The starting design is a 77-residue minibinder, modelled against a DUF1795 domain-containing protein from Dietzia.

Target: MTSLFEFLDAGDRILEPLDDASLAQLDPGPGWRLVEQTAPVDNVAIWGHPGLYREGFQPTVIISLARVTPAVDRDTLLDRLADTAATLERWRVRATDRVEDGRGHLVSDTLGEFRVGPHELTASTLASVWQESGATVLRQVVVTTFTDQVTTHSGVLRALG

Starting design: PPLGVSYGLLMAVKILLYQEAPENAEAAREKLQEFLEFLRPHMSPEALEYLEREMLKVIDKFDKERKEEERREGRGR

In silico complex, binder last:
């Protein structure tokens, strides 16, 4: 397996979390409840959806923010991120798209199915990468639900993306 | 109800651990424990055990690779 992390280590690149207290102020929409943000780092915000809880799994929305130094090619970083997702059990990409926005961000939108234990899940990931002061910033919004609940994903990504 | 283990959660934890894991497995394990303590009121014991196991595999892989490299260089120390 050539994960993002193995790739970065081989190139002597530093990946570090980027703290941003404003992440917890975002609103993924009705039903999503913020998990306490007194965690050791402010580079992540986590929500759960109690109303979609089923069979021991509560769906999640997670935003994370990180920086790679020195800067790395944006397409390469996203390719390695996709390779990392492929290590999930029974990972299957249903849809994927990659576009550059008008602000220099390369944005990948991926809908993938996978398993954790007995659960058939779908992750929708909006990953944005851009160059900033000799570094590459990575922002990920990941919505994970049971595969039959996947219609909730587009509203969340629109709200947080 | 407790949170489940998700792709996003696994990625978020891996990002935290990578800051330390290539060079210092013990520091990475400490960060993992801090994050697991943050999650403890929000996840079942079973989900936390799964998360811990998967993240320890990541840490152990880097630690094993680092120790193997050090072993190959041991004659020069």
């Amino acid at each position: 397996m050539t994960s993002l992390f193995e790739f970065l280590d081989a190139g002597d690149r530093i990946l570090e979390p980027l703290d941003d207290a404003s992440l917890a102020q975002l609103d993924p929409g009705p039903g999503w409840r913020l998990v306490e943000q007194t965690a050791p780092v402010d580079n992540v915000a986590i929500w759960g959806h109690p109303g979609l809880y089923r069979e021991g799994f509560q769906p999640t929305v997670i935003i994370s923010l990180a920086r790679v130094t020195p800067a790395v090619d944006r397409d390469t970083l996203l390719d390695r991120l996709a390779d990392t997702a492929a290590t999930l059990e029974r990972w299957r990409v249903r849809a994927t798209d990659r576009v550059e926005d008008g602000r220099g961000h390369l944005v990948s939108d991926t809908l993938g199915e996978f398993r954790v234990g007995p659960h058939e899940l779908t992750a929708s990931t909006l990953a944005s990468v851009w160059q900033e002061s000799g570094a590459t910033v990575l922002r990920q919004v990941v919505v994970t639900t049971f595969t039959d609940q996947v219609t909730t994903h587009s509203g969340v990504l629109r709200a947080l993306g | 109800p407790p949170l489940g283990v998700s792709y996003g959660l696994l990625m978020a934890v891996k990002i935290l651990l990578y800051q330390e894991a290539p060079e210092n497995a013990e520091a990475a394990r400490e960060k993992l424990q801090e994050f697991l303590e943050f999650l403890r009121p929000h996840m079942s014991p079973e989900a936390l055990e799964y998360l811990e196991r998967e993240m320890l595999k990541v840490i152990d892989k880097f630690d094993k690779e680092r120790k193997e490299e050090e072993r190959r260089e041991g004659r020069g120390r």

The binder's N-terminal loop lies along target Tyr53, Gln58 and Thr60. Helix 1 crosses the target's strands to reach its Phe5, helix 2 rests on target Val35, and helix 3 faces target Phe5, Glu6 and Asp9. All structures and binding effects here are computed, not measured.

Each variant is made from the incumbent, the best design so far, and compared with it. Residues belong to the binder unless marked as the target's.

## Variant 1

Q: Pro2 contacts target Tyr53 and Gln58; Phe38 contacts target Val35, Ala39 and Ile46. If the incumbent acquires Pro2Asn + Phe38Met, which way does predicted binding move?

A: Sharply downward, most likely. Asn2 loses the backbone hydrogen bond to target Gln58, and Met38 shifts to target Gln37. Losing proline may loosen the loop, but neither substitution is isolated.

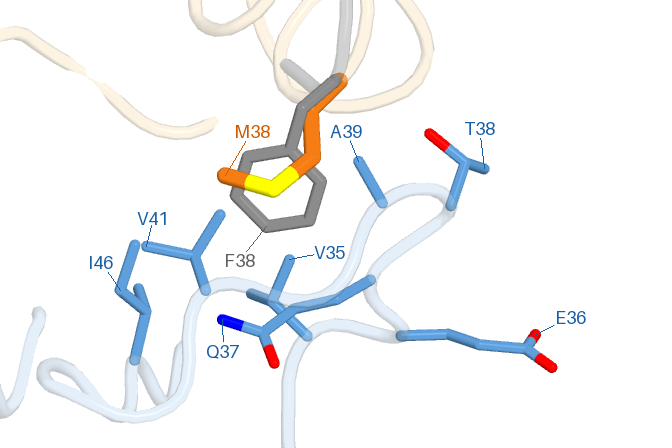
Phe38Met near target Val35, Gln37 and Ala39, with the old side chain gray, the new one orange and target residues blue. In every panel, a dashed line is a polar contact in that particular model; the text follows the consensus of the predictions, so the two can differ.

## Variant 2

Q: Val58 has no steady target contact, and Glu65 lies near the like-charged target Glu6. Is complex formation favoured or disfavoured by Val58Phe + Glu65Arg?

A: Strongly favoured in the prediction, making this the incumbent. Phe58 meets target Phe5, and Arg65 forms a salt bridge with target Asp9. Aromatic packing, a better charge match or both could be responsible.

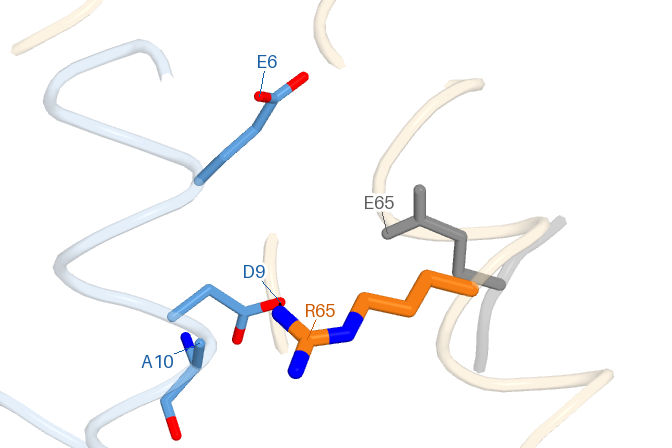
Glu65Arg beside target Glu6, Asp9 and Ala10.

## Variant 3

Q: Gln19 touches target Pro17, and Tyr50 touches target Val116. Does Gln19Lys + Tyr50Phe leave the target bound more firmly?

A: No, about as firmly in the model, so the incumbent stays. Lys19 adds contact with target Glu16, while Phe50 loses its contact. The effects may be small or may cancel.

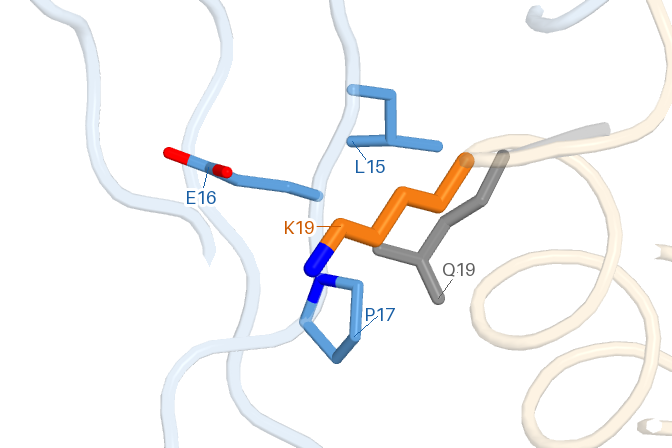
Gln19Lys beside target Leu15, Glu16 and Pro17.

## Variant 4

Q: Leu3 rests on target Gln58, and Gly4 grazes target Phe57, Gln58 and Thr60. Could Leu3Arg + Gly4Gln give a tighter hold?

A: No, a much looser hold is predicted. Arg3 meets target Gly56 and Gln4 meets target Phe57, but Pro1 lets go of target Pro50, Tyr53 and Gln58. The pair seems to unseat the N-terminal loop.

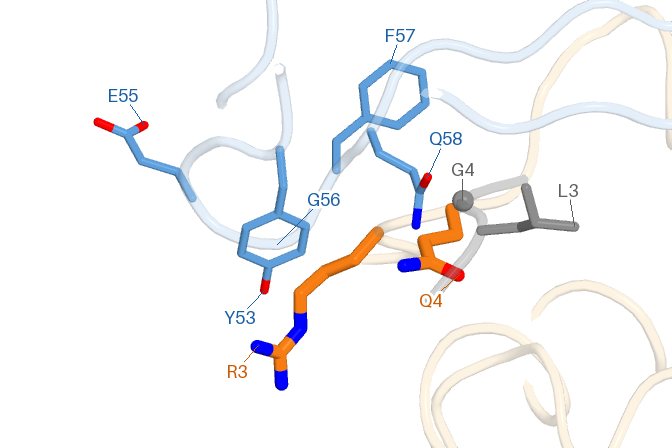
Leu3Arg + Gly4Gln near target Gly56, Phe57 and Gln58, with the old binder laid onto the new pose.

## Variant 5

Q: Ser6 hydrogen-bonds to target Thr60 and touches target Thr144; Ile15 sits among target Phe5, Leu15, Pro17 and Ala66. How does Ser6Leu + Ile15Ala bind compared with the incumbent?

A: Far more weakly, by prediction. No reliable pose emerges, so the new contacts are unknown. Leucine may crowd a polar site, or alanine may leave a hydrophobic hollow unfilled.

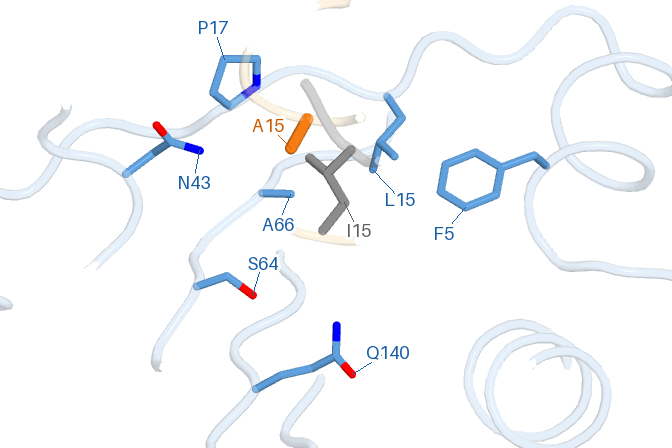
Ile15Ala with target Phe5, Leu15, Pro17 and Ala66.

## Variant 6

Q: Phe38, in helix 2, lies against target Val35, Gln37 and Ala39. Would Phe38Lys make a stronger or weaker candidate?

A: Neither; its computed binding seems equivalent, and it is not kept. Lys38 touches target Thr38, and Ser6 loses its hydrogen bond to target Thr60. The aromatic ring appears dispensable.

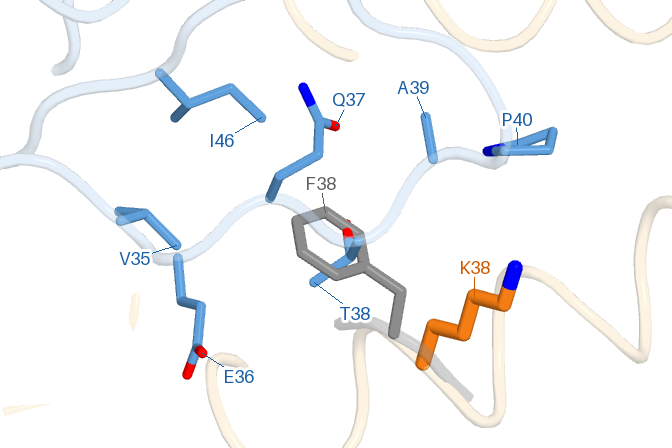
Phe38Lys near target Val35, Thr38 and Ala39.

## Variant 7

Q: Loop residue Pro22 skims target Asp9, the salt-bridge partner of Arg65. If the incumbent acquires Pro22Tyr + Arg65Tyr, where does predicted binding go?

A: Probably nowhere, and the incumbent stands. Tyr22 also skims target Asp9, while Tyr65 leans on it without a salt bridge. Unless other changes compensate, that bridge is probably not essential.

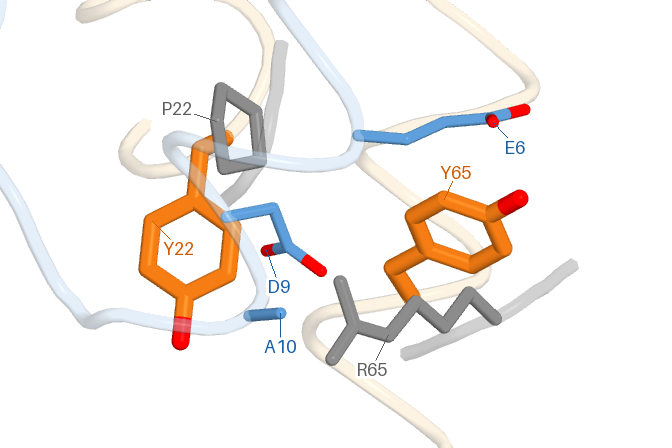
Pro22Tyr + Arg65Tyr near target Glu6, Asp9 and Ala10.

## Variant 8

Q: Gly8, in helix 1, lightly brushes target Ile62, Val142 and Thr144. Does Gly8Thr favour or disfavour complex formation?

A: Formation is heavily disfavoured in the model. Thr8 presses on target Ile62 and Val142, and Ser6 loses its bond to target Thr60. A branched side chain probably stops the helix settling close to the strands.

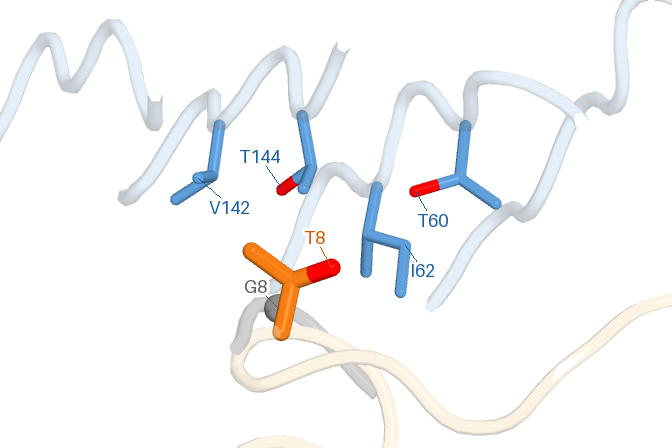
Gly8Thr against target Thr60, Ile62, Val142 and Thr144.

## Variant 9

Q: Glu69, in helix 3, makes no lasting target contact. Is the target bound more firmly after Glu69Arg?

A: Yes, more firmly by prediction, and Arg69 joins Phe58 and Arg65 in the incumbent. It forms a salt bridge with target Asp9. A long, positive side chain likely suits this acidic patch better than another negative charge.

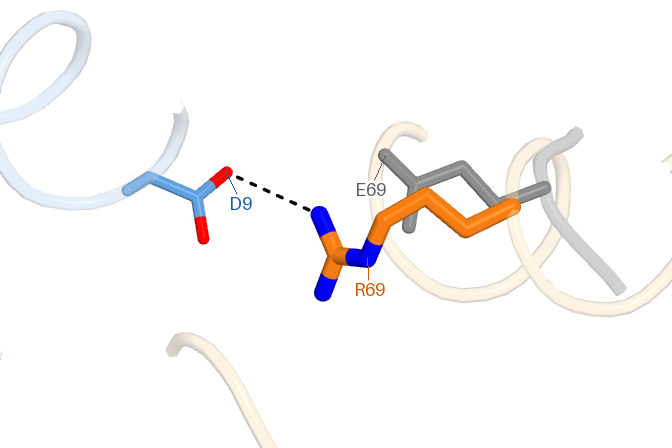
Glu69Arg beside target Asp9.

## Variant 10

Q: In this incumbent, Phe38 touches target Val35. Could Phe38Lys tighten the hold here?

A: No, the modelled hold stays similar, and Phe38 remains. Lys38 meets target Ala39. Gly4 and Ser6 lose their hydrogen bonds to the target while Pro2 regains one, suggesting that the loop tolerates some rearrangement.

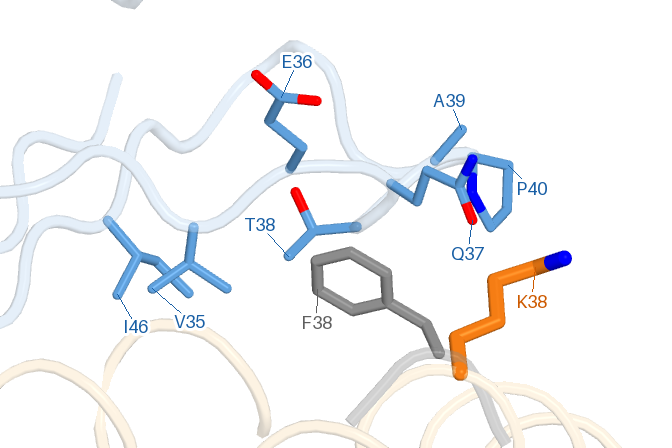
Phe38Lys with target Val35, Ala39 and Pro40.

## Variant 11

Q: Gly8 lies just within reach of target Ile62, Val142 and Thr144. How does Gly8Asn bind relative to the incumbent?

A: It is predicted to bind much more weakly. Asn8 hydrogen-bonds to the target's Thr60, Thr144 and Val142 backbone, but Gly4 and Ser6 lose their bonds, and Tyr50 leaves target Val116. The new bonds apparently cannot repay the cost of added bulk.

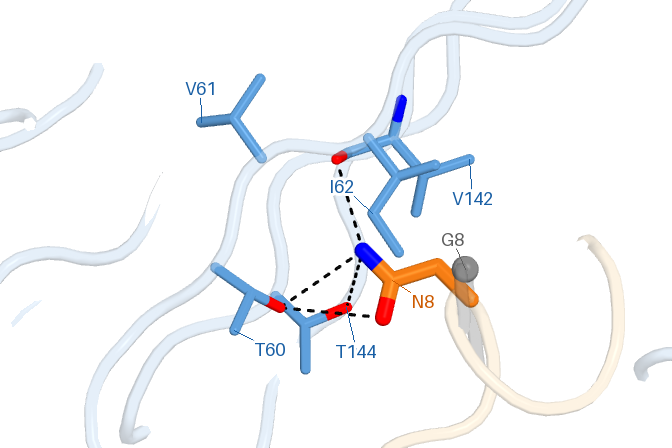
Gly8Asn among target Thr60, Ile62, Val142 and Thr144.

## Variant 12

Q: Met11, in helix 1, rests on target Phe5. Would Met11Val be a stronger or weaker candidate?

A: Neither; the prediction is about equal, and Met11 stays. Val11 only grazes target Phe5 and Gln140, while Leu16 gains contact with target Val41. Other binder residues probably cover target Phe5 well enough.

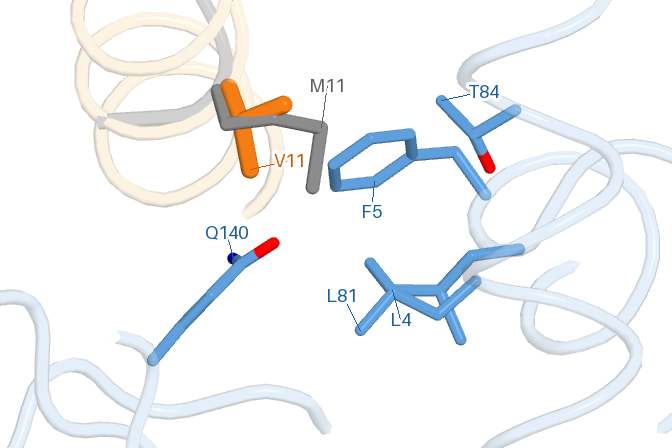
Met11Val near target Phe5, Thr84 and Gln140.

## Variant 13

Q: Pro22 scarcely reaches target Asp9. If the incumbent acquires Pro22Tyr alone, which direction does binding move?

A: It is expected to stay flat, so Pro22 remains. Tyr22 lies on target Asp9 and hydrogen-bonds to target Asp12, while Gln19 trades target Pro17 for target Ile14. The added contacts bring no clear benefit, perhaps because water competes for them.

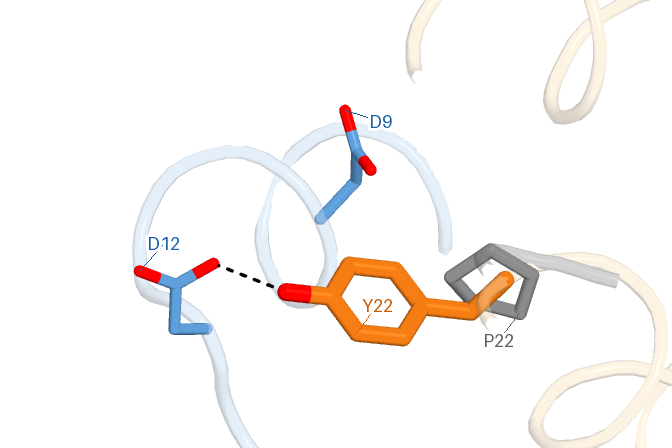
Pro22Tyr beside target Asp9 and Asp12.

## Variant 14

Q: In helix 1, Tyr7 contacts target Ala85 and Leu88, and Leu16 brushes target Val41. Is complex formation favoured or disfavoured by Tyr7Phe + Leu16Ser?

A: Neither; predicted formation is essentially unaffected, and the pair is not kept. Phe7 retains the same partners, while Ser16 has none that lasts. The tyrosine hydroxyl and the leucine's light touch seem to contribute little.

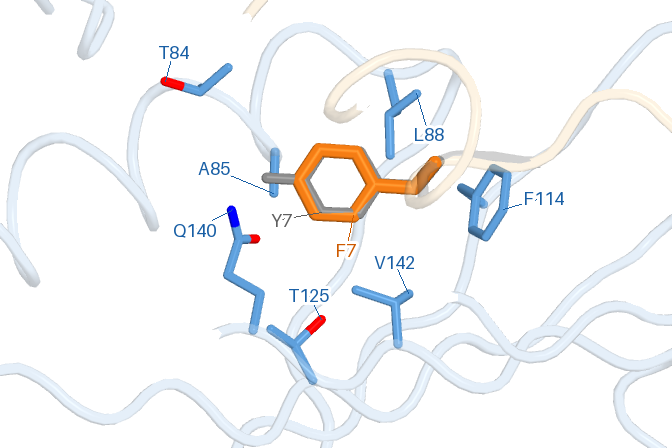
Tyr7Phe near target Ala85, Leu88 and Phe114.

## Variant 15

Q: Gly8 makes only faint contact with target Ile62, Val142 and Thr144. Does Gly8Ala leave the target bound more firmly?

A: No, less firmly in the model. Ala8 meets target Ile62 and Val142, while the Gly4 and Ser6 hydrogen bonds and the Tyr50 contact disappear. Even a methyl group seems too large, though it costs less than threonine or asparagine.

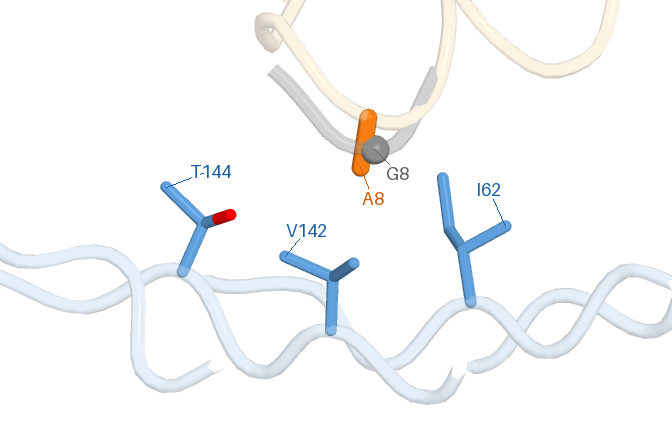
Gly8Ala against target Ile62, Val142 and Thr144.

## Variant 16

Q: Phe38 still sits against target Val35. Could Phe38His give the binder a tighter hold?

A: No, the computed hold is similar, and the incumbent stays. His38 touches target Pro40 and hydrogen-bonds to the backbone of target Gln37. This target loop seems to offer polar side chains alternative contacts of similar worth.

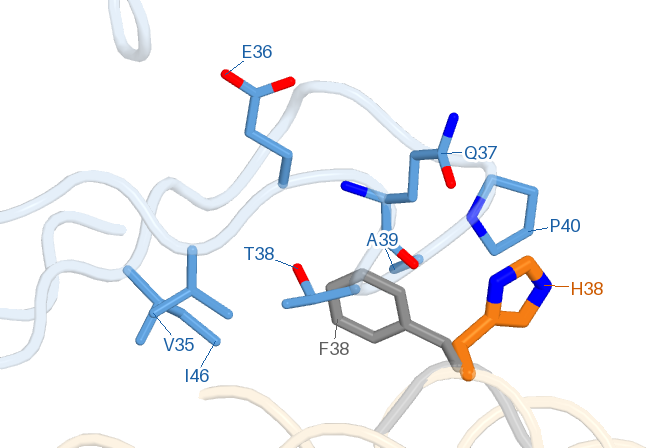
Phe38His near target Val35, Gln37 and Pro40.

## Variant 17

Q: Lys61, in helix 3, forms a salt bridge with target Glu6. Would Lys61Glu make a stronger or weaker candidate?

A: Neither; it seems equivalent in the prediction and is not kept. Glu61 puts a like charge near target Glu6, while Arg65 gains packing against target Asp9. The contacts do not readily explain why the reversal is tolerated.

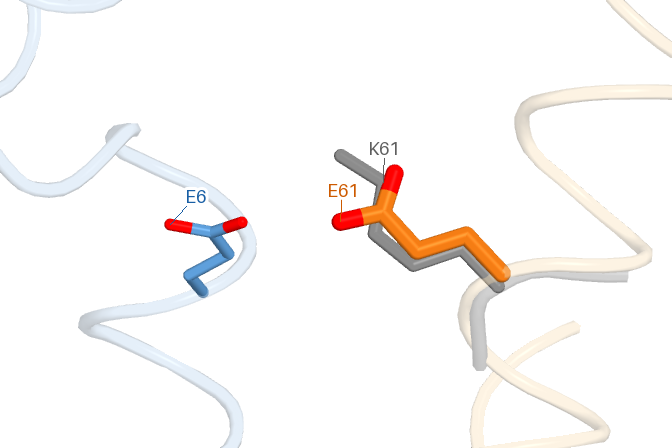
Lys61Glu beside target Glu6.

## What the predictions favour

The best design overall carries Val58Phe + Glu65Arg + Glu69Arg. Its interface is modelled with confidence, and it is predicted to bind far better than the start.

Final design: PPLGVSYGLLMAVKILLYQEAPENAEAAREKLQEFLEFLRPHMSPEALEYLEREMLKFIDKFDKRRKERERREGRGR

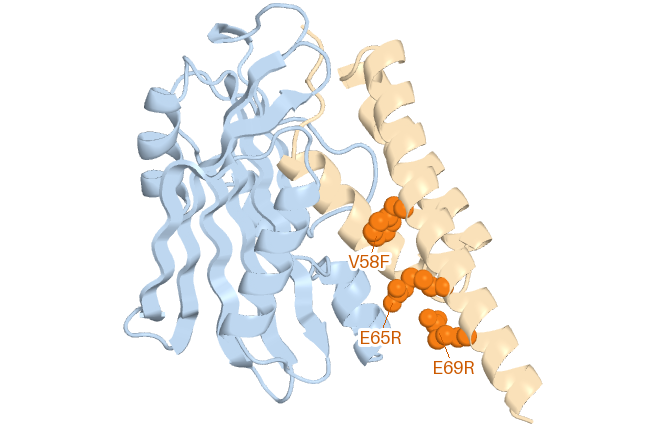
The whole final complex, with the target pale blue, the binder pale orange and side chains that differ from the start as orange spheres.

The predictions favour a helix 3 that complements target Phe5 and Asp9. Arginine at position 69 helps on its own. Phenylalanine at 58 and arginine at 65 help as a pair, with their shares unresolved.

In helix 1, they favour glycine at position 8, where every side chain tried lowers predicted binding despite adding contacts. Nearby, Tyr7, Ile15 and Tyr18 supply aromatic and hydrophobic packing. Pro2, Leu3, Gly4, the small polar Ser6 and Ile15 are safest retained, although the evidence for each comes from paired substitutions.

Positions 11, 22 and 61 tolerate the replacements tried, and position 38 accepts lysine or histidine. The predictions chiefly argue against bulk where helix 1 meets the target's strands, changes that unseat the N-terminal loop, and a negative charge at position 69 facing target Asp9.